The target is the bacterial HicB-like antitoxin of toxin-antitoxin system domain-containing protein.

Target sequence: MQRRFKVILEKNDSNGYTVTVPALPGCVTQGKNKSEALERIREAIQGYLEALEIEGLPMPESDIDVAEVEVAYGV

Starting antibody Fv, numbered sequentially along each chain: VH: QVQLVQSGAEVKKPGASVKVSCKASGYTFTYYDIHWVRQAPGQGLEWMGWIFPKSGDTNYAQKVQGRVTMTADTSTSTAYMDLRSLRSDDTAVYYCARFTSAGGLNVWGQGTTVTVSS VL: DIVMTQTPLSLSVTPGQPASISCKSSQSLVISNGINFLYWYLQKPGQPPQLLIYEASNRASGVPDRFSGSGSGTDFTLKISRVEAEDVGIYYCMQTRGMTYTFGQGTKVEIK

Here is the predicted structure of the unmutated complex.
Amino acid sequence: MQRRFKVILEKNDSNGYTVTVPALPGCVTQGKNKSEALERIREAIQGYLEALEIEGLPMPESDIDVAEVEVAYGV
Amino acid sequence: QVQLVQSGAEVKKPGASVKVSCKASGYTFTYYDIHWVRQAPGQGLEWMGWIFPKSGDTNYAQKVQGRVTMTADTSTSTAYMDLRSLRSDDTAVYYCARFTSAGGLNVWGQGTTVTVSS
Amino acid sequence: DIVMTQTPLSLSVTPGQPASISCKSSQSLVISNGINFLYWYLQKPGQPPQLLIYEASNRASGVPDRFSGSGSGTDFTLKISRVEAEDVGIYYCMQTRGMTYTFGQGTKVEIK
């Protein structure tokens, strides 16, 4: 089954990246660059879902939206 | 059942190398990092590094950088830690542990005692 | 490396009384979405470490509710509401915020 999960990449203080998955609380990994971080989070998501199946826990919904909003502040 | 089983105790002389194995079962080996953590007698836990078995990518603690090589064999679901140029202060129990973002280092091997004596 | 400092390093507790362990990090462990990359482990005598708390405040599976974690950013606390004989051992905090992971020095908990 193919599922899509949105991820958030954040630069960490070691010049690498931390990646989180909003739909999967606690699903996080790090990588030395974006390509490594994305590869690792793909596997981490699969492991997260596998652990839910092993424990008999409900699968999370994966449907979230991401949007960009332009704002003015200081005015 | 998720399980990590390590190879047996080793006695080594200074300057030698040691290779500790960690066999995984009960889960998909390529989905998780394997971490190595050691503990010298009477001391605290020291993180040594991790390996991502699918790619073979590694990240090592600075203290052991240059002396350690971590590998994984996905066909046997086994991780390895090779520590070279052994010194007496490398005497420790070496643990492998499975990291998952939902639970941190939530599965640990039983530990492998490595004794380095002259 | 992010330095993790535990206090106290040793704690002697009367059975049934509470215990509290502090862990302070040299850098913030919270990310922009509020997750704290802080973990607590117990190492009982002669055993490998076992996970107690993940992400600062979540109990791992099978961990009794007398264990609780709290804190955010740089200051974290593990509390045991009523210490039992089986709680004896060394408690470690660990951070995973950086590329290199680090443990605190450990806090030995004993029954007096």
């Amino acid at each position: 089954m193919q599922r899509r999960f949105k991820v958030i990449l954040e630069k960490n203080d070691s010049n690498g990246y931390t990646v989180t998955v909003p739909a999967l609380p606690g699903c996080v990994t790090q990588g030395k660059n974006k390509s490594e971080a994305l590869e690792r989070i793909r596997e981490a998501i699969q492991g997260y879902l596998e652990a839910l199946e092993i424990e008999g826990l409900p699968m999370p919904e994966s449907d979230i939206d991401v949007a960009e909003v332009e704002v003015a502040y200081g005015v | 059942q998720v399980q990590l089983v390590q190879s047996g105790a080793e006695v080594k002389k200074p300057g030698a190398s040691v290779k500790v194995s960690c066999k995984a079962s009960g889960y998909t080996f390529t989905y998780y990092d394997i971490h190595w953590v050691r503990q010298a007698p009477g001391q605290g836990l020291e993180w040594m590094g991790w390996i991502f078995p699918k790619s073979g990518d590694t990240n090592y603690a600075q203290k052991v950088q240059g002396r350690v090589t971590m590998t994984a064999d996905t066909s046997t679901s086994t991780a390895y830690m090779d520590l070279r140029s052994l010194r007496s202060d490398d005497t420790a129990v070496y643990y492998c542990a499975r990291f998952t973002s939902a639970g941190g280092l939530n599965v640990w091997g039983q530990g492998t005692t490595v004794t380095v004596s002259s | 490396d992010i330095v993790m400092t535990q206090t106290p390093l040793s704690l002697s507790v009367t059975p049934g009384q509470p215990a509290s362990i502090s862990c302070k990090s040299s850098q913030s462990l919270v990310i922009s979405n509020g997750i704290n990359f802080l973990y607590w482990y117990l190492q009982k005598p002669g055993q490998p470490p076992q996970l107690l708390i993940y992400e600062a405040s979540n109990r791992a599976s099978g961990v009794p509710d007398r264990f609780s974690g709290s804190g955010s950013g740089t200051d974290f606390t593990l509390k045991i509401s009523r210490v039992e004989a089986e709680d004896v051992g060394i408690y470690y905090c660990m951070q995973t915020r950086g590329m290199t992971y680090t443990f605190g020095q450990g806090t030995k908990v004993e029954i007096k």

All complexes here are modelled, and the binding outcomes drawn from them are predictions, not measurements.

## Mutant 1

With heavy-chain K54→N and D57→M, both in CDR-H2, predicted affinity falls below that of the start. Each substitution removes a charge, but neither design settles reliably on the target, so contacts cannot explain the drop. The start remains the current lead.

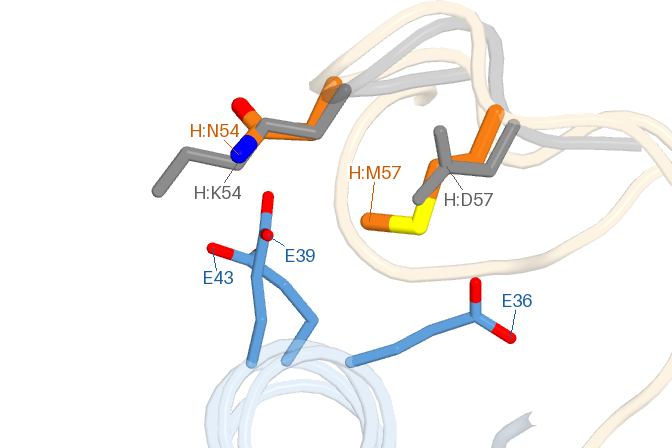
Heavy-chain K54→N and D57→M near target E36, E39 and E43, with old side chains gray, new ones orange and target residues blue. In every panel, a dashed line is a polar contact in that particular model; the text counts only contacts that most of the models share.

## Mutant 2

Heavy-chain Y32→M in CDR-H1 and light-chain Y101→T in CDR-L3 leave the Fv a weaker predicted binder. Two aromatic rings are gone, but with the binding geometry still uncertain, we cannot say which matters. Neither substitution is kept.

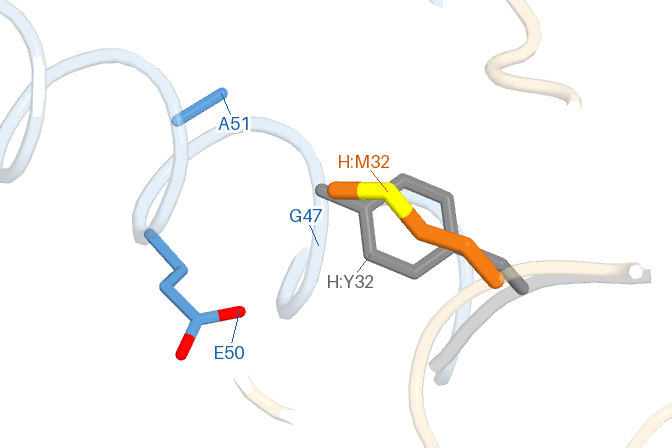
Heavy-chain Y32→M near target G47, E50 and A51.

## Mutant 3

The mutant combining heavy-chain D57→S (CDR-H2), heavy-chain S101→T (CDR-H3) and light-chain M99→L (CDR-L3) is expected to gain affinity. The complex is now well defined. Heavy-chain S57 hydrogen-bonds to E36 on a target helix, where an aspartate would plausibly be repelled. Heavy-chain T101 hydrogen-bonds to the backbone of target G26 and V28 and rests against V28, while light-chain L99 lies across target Q30, G31 and K32.

We cannot divide the credit among the three, and all carry forward in the current lead.

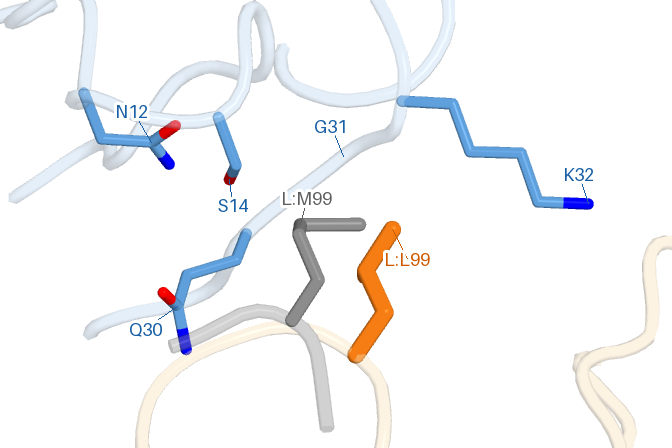
Light-chain M99→L with target N12, S14, Q30, G31 and K32.

## Mutant 4

With heavy-chain T28→N and T30→V in CDR-H1, plus light-chain E55→T in CDR-L2, the model suggests the Fv may well bind far less avidly. In the current lead, heavy-chain T28 hydrogen-bonds to target E50 through both backbone and side chain, heavy-chain T30 grazes target E43, and light-chain E55 sits against target G26. The mutant has no dependable placement. Disturbing the bonds to E50 is one possible cause, though any of the three could contribute.

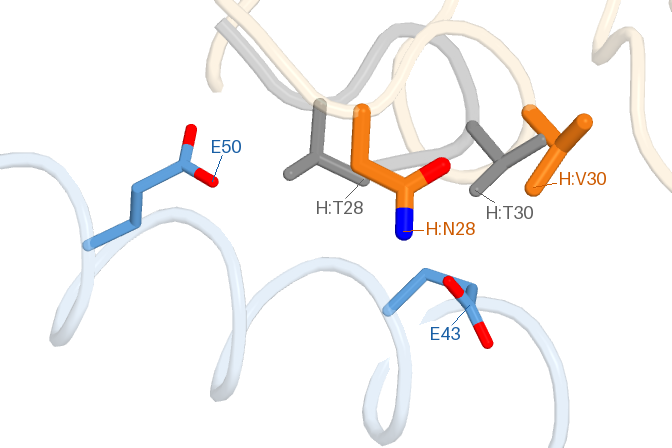
Heavy-chain T28→N and T30→V, overlaid on the current lead's complex, near target E43 and E50.

## Mutant 5

What happens with heavy-chain T30→K and light-chain E55→S is that predicted binding drops steeply. The interface again becomes ill defined, this time with heavy-chain T28 intact. Serine, like threonine, may be too short to reach target G26 from light-chain position 55. Alternatively, heavy-chain T30 may matter more to its own loop than its faint contact with target E43 suggests.

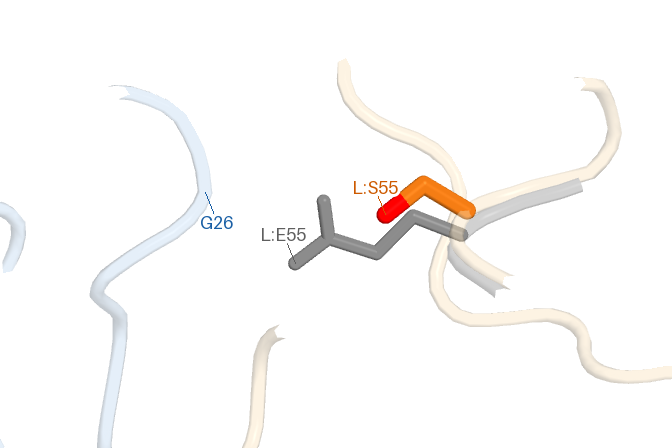
Light-chain E55→S, overlaid on the current lead's complex, beside target G26.

## Mutant 6

Per the model, heavy-chain F52→Y in CDR-H2 probably impairs recognition of the target. Either ring lies against the helical target residues E39, R40 and E43. Elsewhere, heavy-chain Y31 loses its hydrogen bond to target Q46, while light-chain L99 gains a backbone hydrogen bond to target S14. The added hydroxyl may nudge the Fv into a less favorable position, and phenylalanine stays.

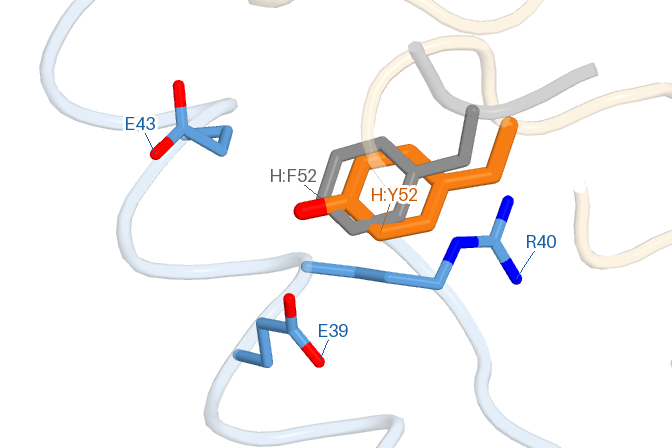
Heavy-chain F52→Y with target E39, R40 and E43.

## Mutant 7

The mutant carrying heavy-chain Y27→V (CDR-H1) and S57→Y (CDR-H2) has much lower computed affinity. In the current lead, Y27 only brushes target E50 and S57 bonds to target E36; the mutant cannot be placed with confidence. Tyrosine may be too bulky for the serine's site, or CDR-H1 may need its ring for support.

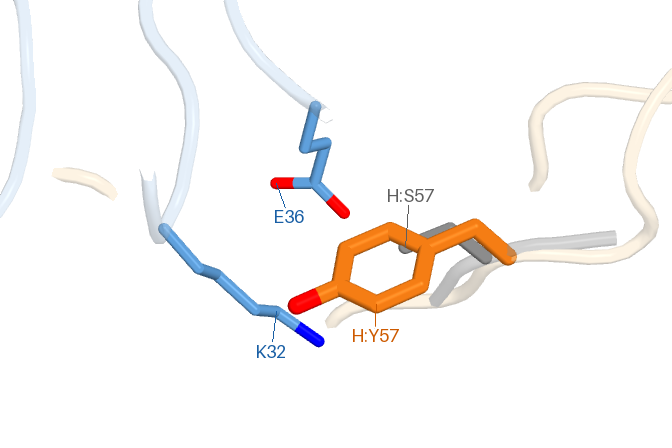
Heavy-chain S57→Y, overlaid on the current lead's complex, near target K32 and E36.

## Mutant 8

Heavy-chain D33→Y in CDR-H1 leaves the Fv a far weaker binder in the prediction. D33 forms a salt bridge with target R40, and with tyrosine there, no convincing complex emerges. As a lone substitution, this is easier to read: the arginine appears to need a compact, negatively charged partner, which a large neutral ring cannot supply.

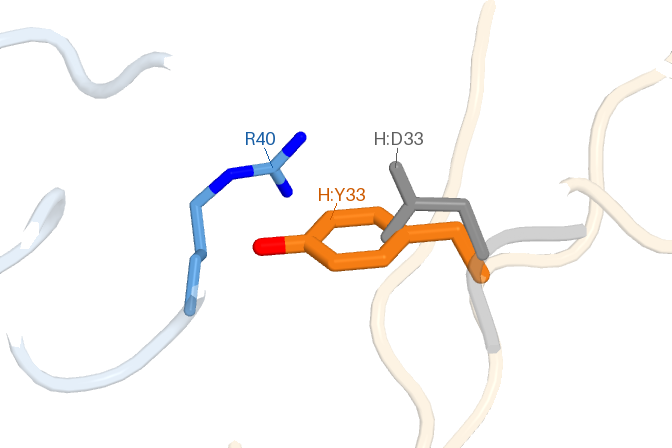
Heavy-chain D33→Y, overlaid on the current lead's complex, beside target R40.

## Mutant 9

The light-chain G98→H mutant, altered in CDR-L3, is predicted to lose affinity. The glycine's backbone hydrogen-bonds to Q30 on a target strand, whereas histidine hardly reaches that residue. Light-chain R97 picks up a backbone bond to Q30, but heavy-chain Y31 loses its bond to target Q46. Accommodating the ring may shift the loop unfavorably, so glycine is retained.

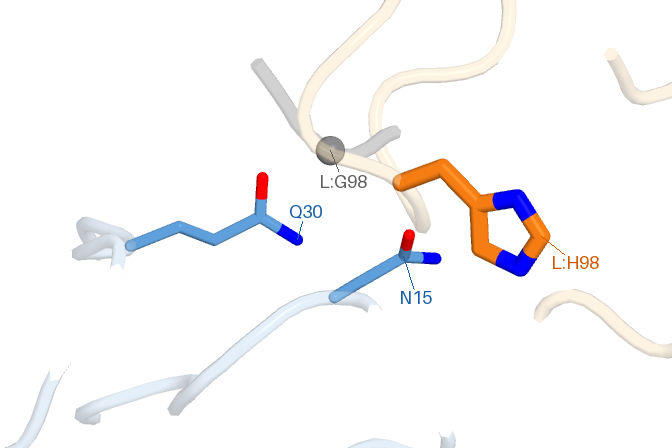
Light-chain G98→H near target N15 and Q30.

## Mutant 10

With light-chain I31→F in CDR-L1 and light-chain G98→D and L99→Y in CDR-L3, the modelled Fv may well bind much as before. The contacts nonetheless rearrange. Position 31 leaves target V28 for N12 and T18, position 98 trades its backbone bond to target Q30 for a hydrogen bond to S14, and position 99 keeps target K32 but lets go of Q30 and G31.

Light-chain R97 also gains a salt bridge to target D13, heavy-chain T101 meets target G47, and heavy-chain Y31 loses its bond to target Q46. Gains and losses seem to cancel, and the current lead stands.

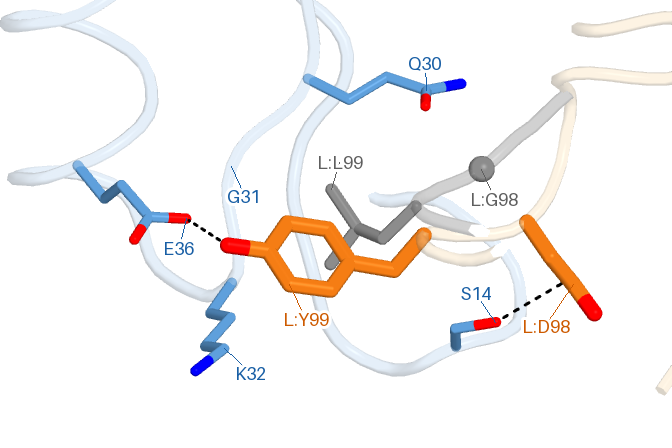
Light-chain L99→Y and G98→D with target S14, Q30, G31, K32 and E36.

## Mutant 11

With heavy-chain T30→K (CDR-H1) and light-chain I35→N (CDR-L1), computed binding goes down sharply. In the current lead, I35 covers G26 in a target loop; the mutant finds no clear docking position. Polar asparagine may replace that nonpolar contact poorly. However, every mutant altering heavy-chain T30 has fared badly, always with other substitutions present, so the cause remains ambiguous.

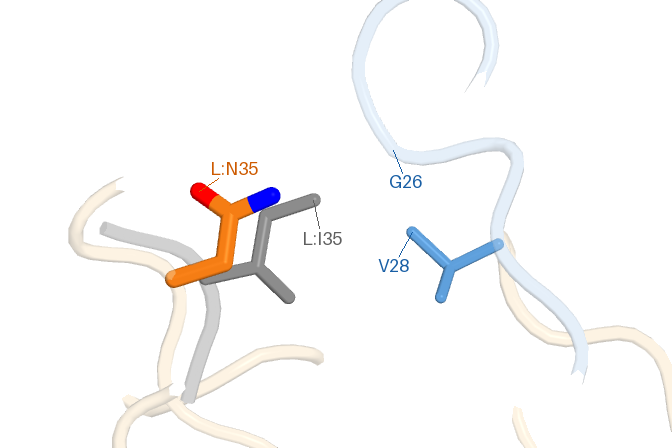
Light-chain I35→N, overlaid on the current lead's complex, near target G26 and V28.

## Mutant 12

Per the model, light-chain F37→L in CDR-L1 probably leaves recognition intact. Phenylalanine touches target V28 and Q30, while leucine keeps only V28, and light-chain L99 also lifts away from target Q30, G31 and K32. A smaller hydrophobic side chain apparently suffices here, but the current lead is unchanged.

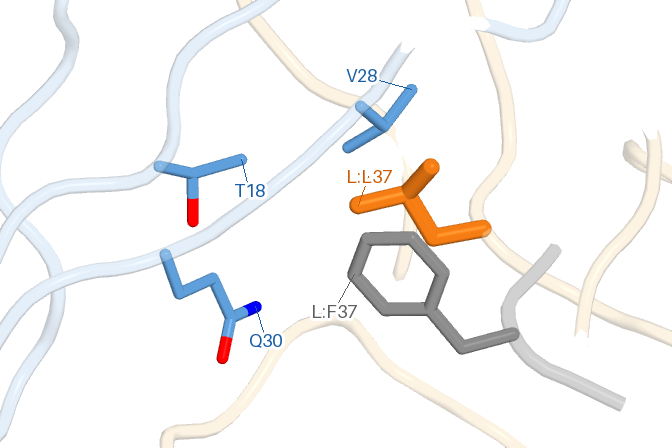
Light-chain F37→L with target T18, V28 and Q30.

## Mutant 13

Predicted affinity is greatly reduced in the mutant with heavy-chain Y32→V (CDR-H1) and light-chain S32→K (CDR-L1). The tyrosine lies on G47 in a target helix and hydrogen-bonds to its backbone, and the serine hydrogen-bonds to target E10. Without them, the Fv's orientation is uncertain. Valine lacks the tyrosine's reach and hydroxyl, and lysine may be too long despite complementing the glutamate's charge. Either could be responsible.

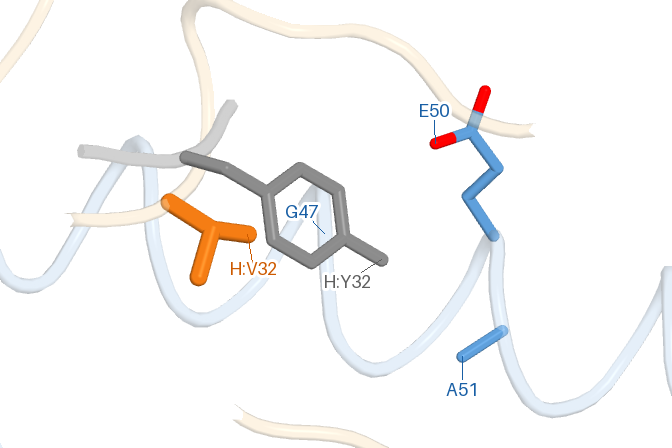
Heavy-chain Y32→V near target G47, E50 and A51.

## Mutant 14

The heavy-chain A102→P mutant, altered in CDR-H3, is expected to gain affinity. Proline keeps the alanine's contact with target Y48 and adds one with G26, while neighboring heavy-chain T101 now meets target C27. The ring plausibly fills more space and steadies CDR-H3 against the target loop. This mutant becomes the current lead.

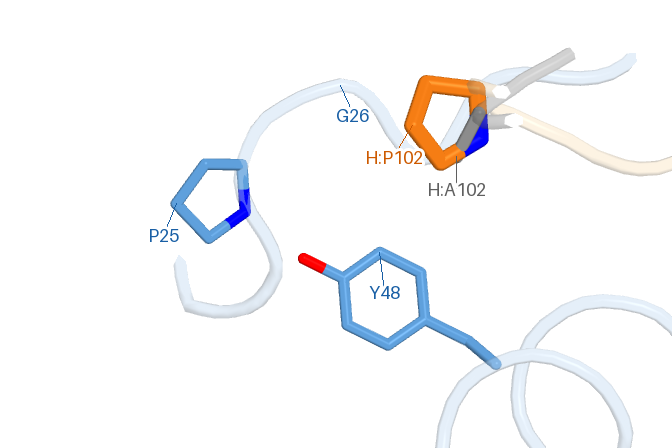
Heavy-chain A102→P with target P25, G26 and Y48.

## Mutant 15

With heavy-chain G103→F in CDR-H3 and light-chain F37→L in CDR-L1, the prediction is that the Fv may well bind far more avidly. Local contacts do not explain this: neither glycine nor phenylalanine at 103 touches the target consistently, and L37 again keeps target V28 while giving up Q30.

Elsewhere, heavy-chain framework V2 reaches target I54, heavy-chain Y32 hydrogen-bonds to target E50, and light-chain I31 meets target T18. Lost are the salt bridge from heavy-chain K54 to target E43, the packing of heavy-chain T101 against target V28, and the backbone bond from light-chain G98 to target Q30.

The leucine alone was neutral in an earlier background, so F103 may reseat the Fv indirectly, but it is never tested separately and the two could cooperate. Both are kept.

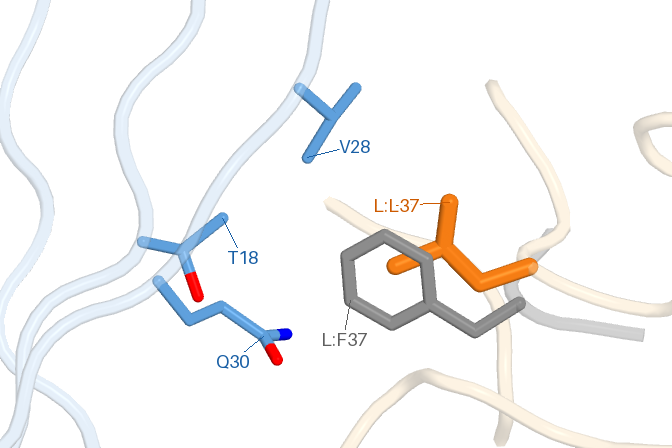
Light-chain F37→L beside target T18, V28 and Q30.

## What the predictions favor

Mutant 15 is the best design overall, with far stronger predicted binding than the start. It carries heavy-chain D57→S, S101→T, A102→P and G103→F, and light-chain F37→L and M99→L.

Final sequence: VH: QVQLVQSGAEVKKPGASVKVSCKASGYTFTYYDIHWVRQAPGQGLEWMGWIFPKSGSTNYAQKVQGRVTMTADTSTSTAYMDLRSLRSDDTAVYYCARFTTPFGLNVWGQGTTVTVSS VL: DIVMTQTPLSLSVTPGQPASISCKSSQSLVISNGINLLYWYLQKPGQPPQLLIYEASNRASGVPDRFSGSGSGTDFTLKISRVEAEDVGIYYCMQTRGLTYTFGQGTKVEIK

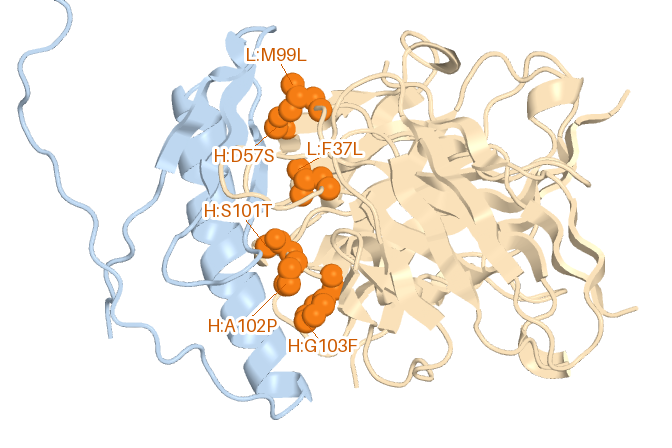
The final complex, with the target pale blue, the binder pale orange and side chains that differ from the start as orange spheres.

Along the target's helical surface, the predictions favor an acidic side chain at heavy-chain 33 for target R40, and phenylalanine over tyrosine at heavy-chain 52. The best design also presents heavy-chain tyrosines 31 and 32 to target Q46, G47 and E50, and small hydroxyl side chains at heavy-chain 28 and 57 to target E50 and E36, respectively.

From target G26 to K32, the favored pattern is backbone hydrogen bonding from heavy-chain T101, proline at heavy-chain 102, and hydrophobic side chains at light-chain 31, 35, 37 and 99. Heavy-chain F103 is favored together with light-chain L37.

The clearest things to avoid are tyrosine at heavy-chain 33 or 52 and histidine at light-chain 98. Less certainly, because the evidence comes from combined substitutions, the predictions favor keeping heavy-chain 57 small and neutral, and preserving heavy-chain Y27, T28, T30 and Y32 and light-chain S32, I35 and E55.